# Design review of a minibinder against a TPM domain-containing protein

The site on this TPM domain-containing protein posed a mixed chemical problem: a binder had to pair with a strand's backbone, cover the hydrophobic side chains around it and accommodate charged residues nearby. All structures and binding outcomes described here were computed, not measured.

Target sequence: MCNEKIDQLVDEIIEAHDRAGFNSIFMVCPDAFGITESELKEAVEQVESVLRTDNSGDEIFSALTACDGGGVFTLSLVNANTILTI

Starting binder, 91 residues: SELVAEFVEAFKRGELTILLLKKGDRVFIVVKVEDILELRKAELSDEEYEEVVDEIAKLLRERMKEEGVSDSVTDKMASAFRRVMLRLLRQ

Modelled complex:
Amino acid sequence: MCNEKIDQLVDEIIEAHDRAGFNSIFMVCPDAFGITESELKEAVEQVESVLRTDNSGDEIFSALTACDGGGVFTLSLVNANTILTI
Amino acid sequence: SELVAEFVEAFKRGELTILLLKKGDRVFIVVKVEDILELRKAELSDEEYEEVVDEIAKLLRERMKEEGVSDSVTDKMASAFRRVMLRLLRQ
């Protein structure tokens, strides 16, 4: 049950990442997904792992920050080797 | 202004990468920063930028409500969207 919700969120984030690329900001409400903050963090760790596999040799990391007192989180998925310098 | 209307119409046509992703009760918003930087390169004043953000937030609220997202979640998501977009203005 918990893994199914997490797996669905992971798949949805990966799909959106395929469309938007690195250097995008995701806004996620855990309550809408029926998950806890801890489960959201677990989903993000799995996304990070998938992206590391898909981008072997690059430095991939995530940043998850509470917005509006923890009701919404912002997620950034970063590839240090492709960060735009403007 | 004409620039404000132009960018709001671009959002409506899907020409700005601001995604509302919903499946059942699940919703999240994705913003591609490169497209937002293009808004800043257009000769929008800070006030015009805020107007574009507010109009897009209104449209996102309407879409979330049409998809059956609760008012509580809709308000939180639209507020987060506005906050993220205004932060990008300062960058």

Binder I29 and V31 in strand 2, and V33 just beyond it, formed backbone hydrogen bonds with target M27, I25 and N23. Binder strand 1 and helix 4 added side-chain contacts. Each mutant was made from the reference, meaning the best design at that point.

1. D71P replaced a helix 4 aspartate that had no lasting contact with the target. Of the two, reference and mutant, neither was predicted to be the better binder, and D71 stayed. The proline also made no lasting contact, which probably explained the tolerance.

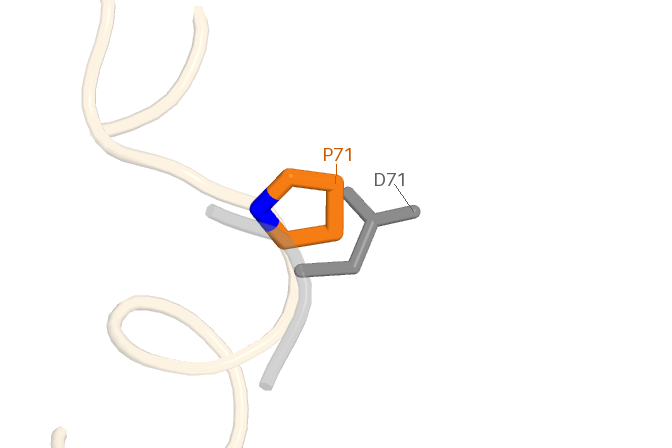
Binder replacement D71P, with the old side chain in gray and the new in orange; target residues, blue in close-ups, were too distant to draw. Dashes in these pictures mark polar contacts in a single prediction; the discussion ignores those that don't recur across predictions.

2. R26K, F28K and I29Q altered strand 2. Binder R26 had formed a salt bridge with target E12 and touched target F33, F28 had lain against target E12, I13, V28 and F33, and I29 had paired with target M27. The mutant looked like a far worse binder in the prediction and was dropped. It could not be placed reliably on the target. Putting polar side chains at two hydrophobic positions may have disrupted the interface.

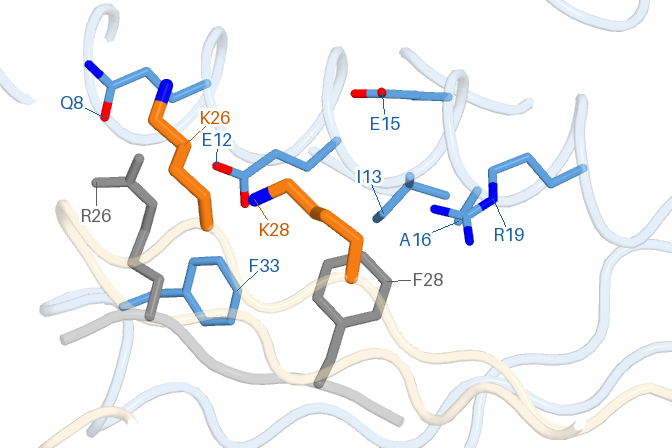
Binder F28K and R26K, overlaid on the reference pose near target E12, I13, A16 and F33.

3. F28T alone removed the ring that met target E12, I13, V28 and F33. Relative to the reference, it did not appreciably alter the predicted association, so F28 remained. Threonine only grazed the patch, but binder K23 gained a salt bridge with target E15 and binder M77 reached target V28, perhaps compensating.

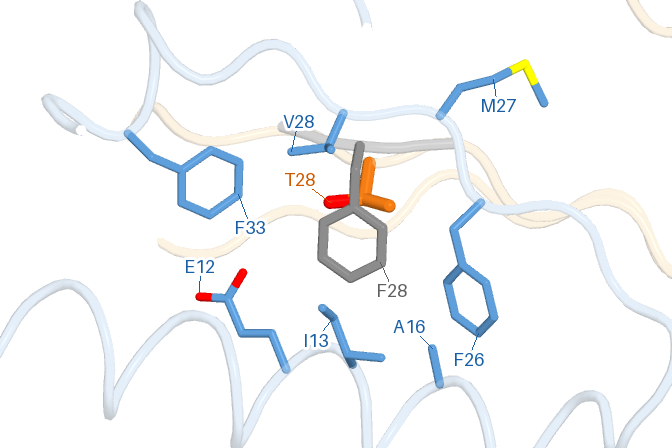
Binder F28T among target E12, I13, F26, V28 and F33.

4. I36V shortened a helix 2 residue that lacked persistent target contact. Set against the reference, its computed binding was indistinguishable, and it was not kept. Valine likewise stayed off the target, so the lost methyl group probably mattered little.

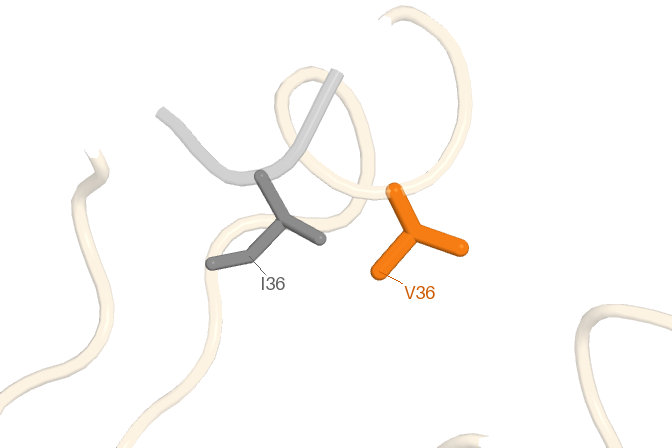
Binder I36V, with no target residue near enough to draw.

5. E34R and M77I changed a helix 2 glutamate touching target L84 and a helix 4 methionine touching target M27 and V72. The mutant was predicted to be a far worse binder and was discarded. Binder R34 met target I86 instead, and I77 met target C29. A branched side chain may have fitted poorly at 77, though the charge reversal at 34 could also have been responsible.

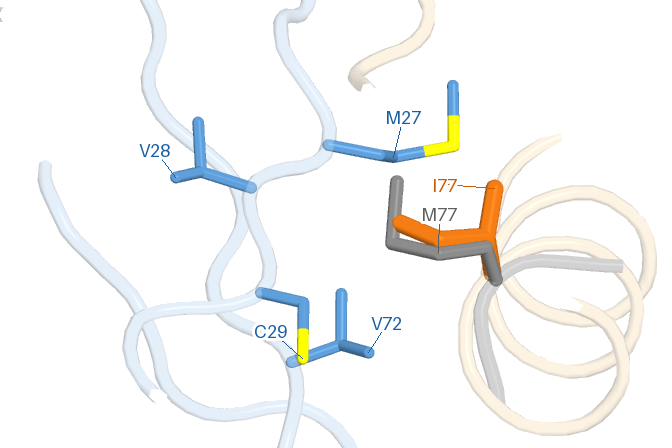
Binder M77I beside target M27, V28, C29 and V72.

6. F28I replaced the strand 2 ring resting on target E12, I13, V28 and F33. It was expected to leave the design better able to bind, and became the reference. Isoleucine kept those partners and added target F26. Since threonine had only matched phenylalanine, the gain probably came from a branched shape with enough hydrophobic bulk to fill the patch.

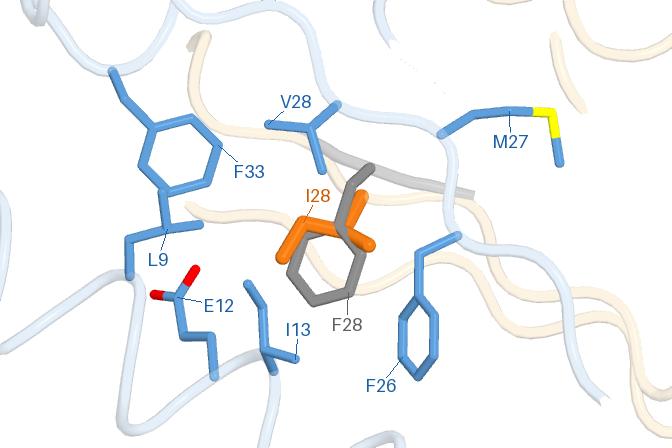
Binder F28I among target E12, I13, F26, V28 and F33.

7. V27S, M77A and A80S came together. Binder V27 had only brushed the target, M77 had covered target M27, V28, C29 and V72, and A80 had met target M27 and V72. The predicted better binder, by a wide margin, was the reference, which stood. Binder A77 merely grazed target V72, and S80 and V31 lost target M27. Reduced hydrophobic coverage may have contributed, as may a strand destabilized by serine.

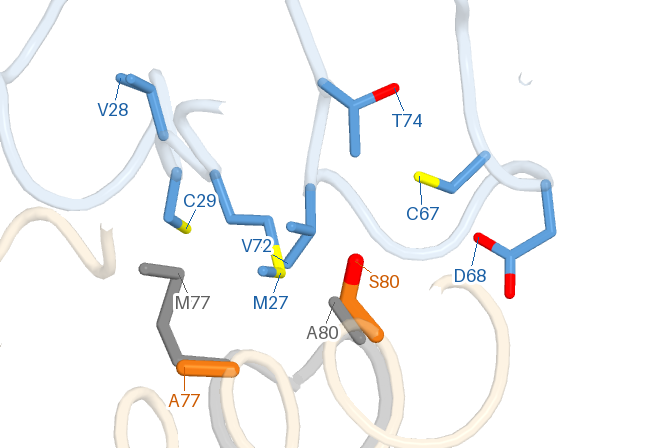
Binder A80S and M77A near target M27, V28, C29 and V72.

8. R26Y, V27F and R83L replaced an arginine against target Q8 and F33, a valine at the interface's margin and an arginine salt-bridged to target D68. The modelled mutant looked like a worse binder and was set aside. Binder Y26 touched target E12 and F33, F27 added nothing, and L83 lay against target D68. Exchanging that acid's charged partner for a hydrocarbon was one plausible cost.

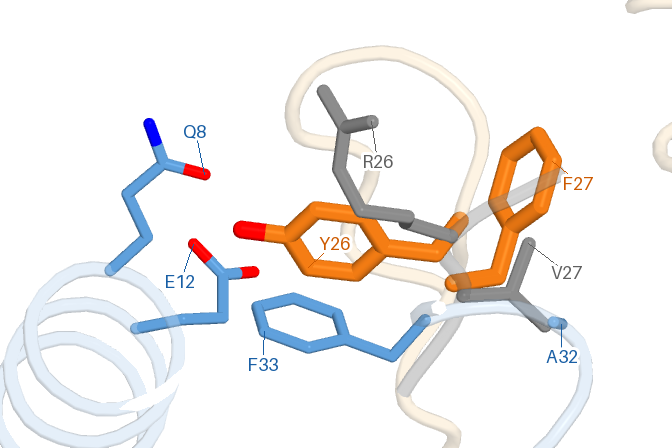
Binder R26Y and V27F near target Q8, E12, A32 and F33.

9. L21F and M77N changed a strand 1 leucine on target A16 and the methionine over target M27, V28, C29 and V72. Together they strengthened the predicted association, and both were carried forward. Binder F21 spanned target A16 and R19, and binder L19 gained target A20, while N77 made only faint contact. Better coverage of the target helix may have outweighed the loss, though neither replacement was tested alone.

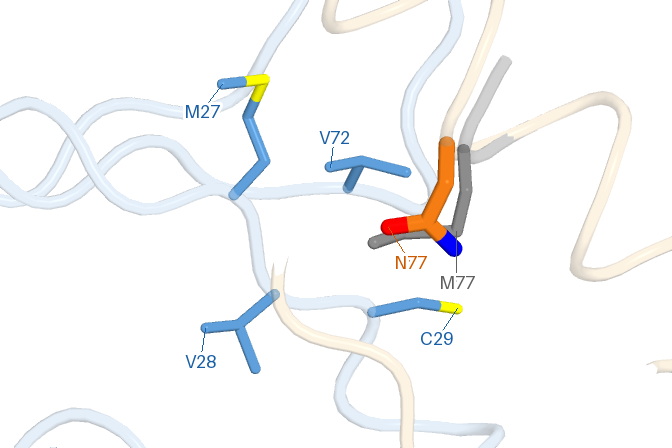
Binder M77N beside target M27, V28, C29 and V72.

10. T17Q, F21L and V27L altered a loop residue on target A20, the ring on target A16 and R19, and the marginal strand 2 valine. Computed binding was far inferior to that of the reference, which was retained. Binder Q17 lost contact, L21 kept both partners and L27 remained peripheral. Binder A80 and V84 lost target M27 and I25, respectively, suggesting a disturbance beyond the replaced positions.

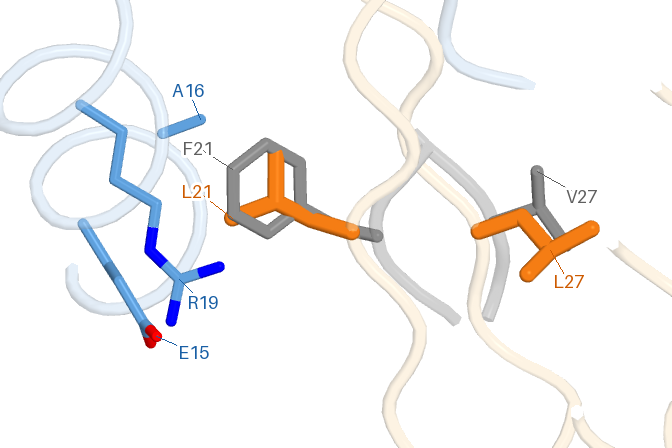
Binder F21L and V27L with target E15, A16 and R19.

11. D25V, R26V and V33M were combined. Binder D25, in a loop, had skimmed target A32, R26 had touched target Q8 and F33 and salt-bridged target E12, and V33 had met target N23 and I25. The mutant was a worse predicted binder and was not adopted. Both new valines found contacts, and M33 kept its backbone hydrogen bond. Losing the bridge to target E12, and binder I28's contact with target F33, may have cost more than was gained.

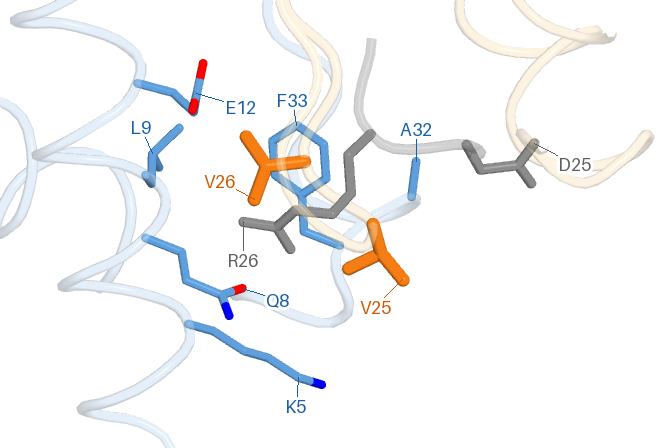
Binder R26V and D25V near target Q8, L9, E12, A32 and F33.

12. F21D and K23H replaced the ring on target A16 and R19 and a loop lysine grazing target E12. The pair was expected to leave the design less able to bind and was dropped. Binder D21 formed a salt bridge with target R19 and H23 met target E12, but binder T17, A80 and V84 lost contacts. The charge pair apparently could not make up for the lost nonpolar contact.

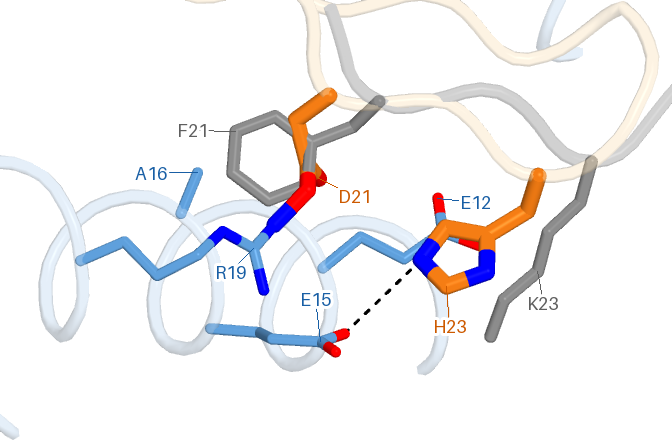
Binder F21D and K23H facing target E12, E15, A16 and R19.

13. F21D, K32Q and F81H changed the same ring, a strand 2 lysine hydrogen-bonded to the backbone of target A20 and F22, and a helix 4 ring on target M27. Of the two designs, the reference was the better predicted binder and remained. Binder D21 only skimmed target E12, Q32 bonded to target S24 instead, and H81 still met target M27. A looser hold on the target helix and adjoining loop was a likely cause.

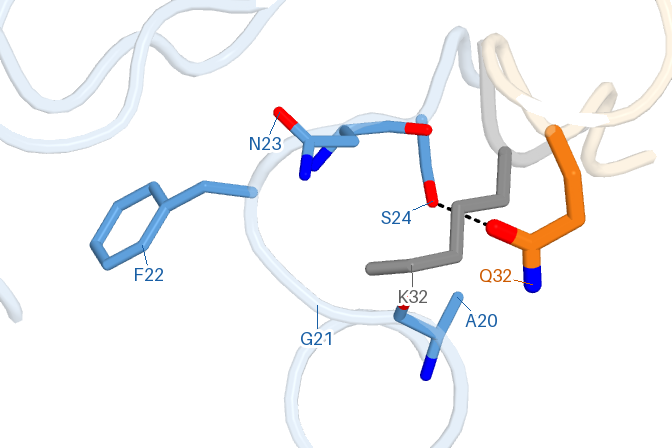
Binder K32Q beside target A20, G21, F22, N23 and S24.

14. F21K, I28T and I29V altered the ring on target A16 and R19, the isoleucine on target E12, F26 and F33, and the partner of target M27. In the prediction this looked like a far worse binder, and it was discarded. Binder K21 formed salt bridges with target E12 and E15, and V29 preserved the strand pairing, but T28 made only glancing contact. Shedding hydrophobic bulk from both strands probably outweighed the new bridges.

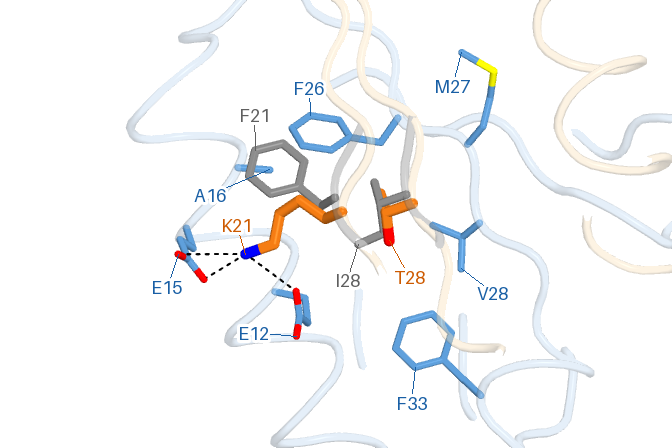
Binder I28T and F21K near target E12, E15, A16, F26 and F33.

15. V33Y, K76R and A80K replaced the valine on target N23 and I25, a helix 4 lysine loosely near target D31, and the alanine on target M27 and V72. They strengthened the predicted association, and the mutant became the reference. Binder Y33 kept the valine's contacts and added target S24, S76, A80 and L84. Binder R76 salt-bridged target D31, while K80 salt-bridged target D68 and hydrogen-bonded to the backbone of target G70. The pose shifted, bringing binder I18 and L20 onto the target helix in place of T17 and L19. Wider coverage and charge pairing may both have helped.

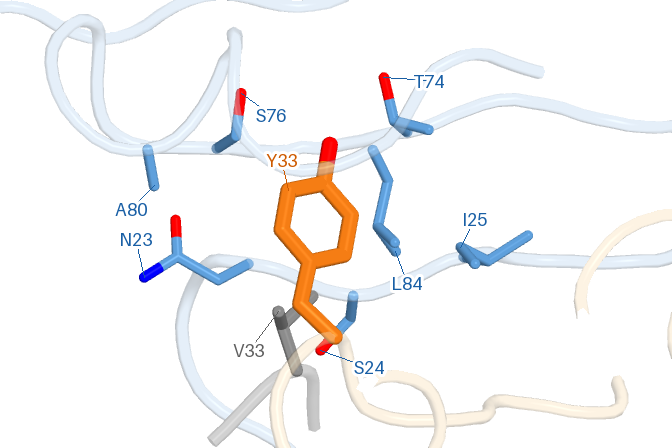
Binder V33Y among target N23, S24, I25, S76, A80 and L84.

16. L19T and V27F changed strand residues that only brushed the target, the first at target R19 and the second at target M27, V28 and F33. Set against the reference, computed binding was far inferior, and neither was kept. Binder T19 had no lasting contact and F27 stayed peripheral. Binder I18 and L20 lost contacts on the target helix, although F21 and K23 gained some. The replaced residues' own contacts did not explain so large a loss; they may have supported the binder's fold.

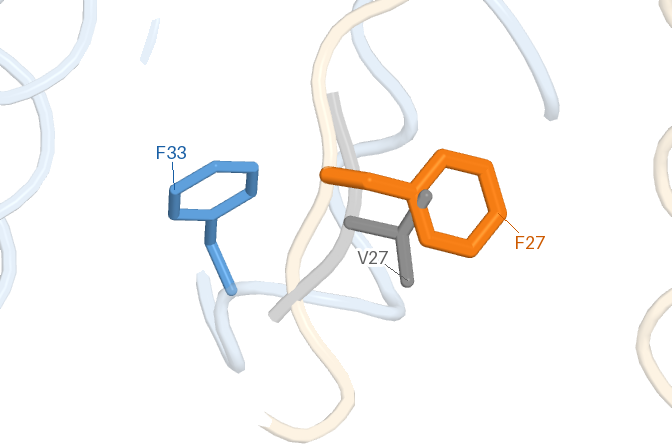
Binder V27F near target F33.

The best design was mutant 15, carrying L21F, F28I, V33Y, K76R, M77N and A80K. It was predicted to bind far better than the start, with a confidently modelled interface.

Final sequence: SELVAEFVEAFKRGELTILLFKKGDRVIIVVKYEDILELRKAELSDEEYEEVVDEIAKLLRERMKEEGVSDSVTDRNASKFRRVMLRLLRQ

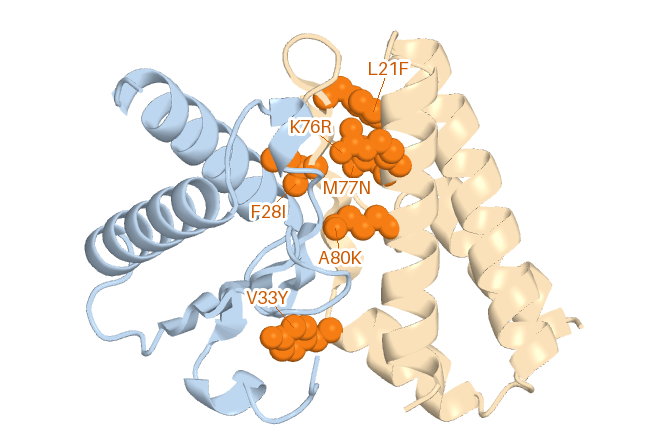
The final complex, with the target in pale blue, the binder in pale orange and side chains that differ from the start as orange spheres.

The predictions favored a binder that paired its backbone at 29, 31 and 33 with target M27, I25 and N23, and surrounded that pairing with hydrophobic side chains. Isoleucine at 28 was the only improvement isolated by a single replacement. Binder F81 and V84 covered target M27, and I18 and L20 covered the target helix. A broad tyrosine at 33 and positive residues at 76 and 80 were favored as a group, while binder K22, R26 and R83 paired with target E15, E12 and D68. Binder F21 and N77 were favored jointly, though neither held a firm contact in the final pose.

The predictions disfavored combinations that made the binder's hydrophobic strand positions polar, removed its arginine at 26 or 83, or replaced its F21 or V27, although none of these changes was shown to be harmful alone. Overall, they favored positive charges facing the target's acids, provided the hydrophobic side chains on the binder's strands were preserved.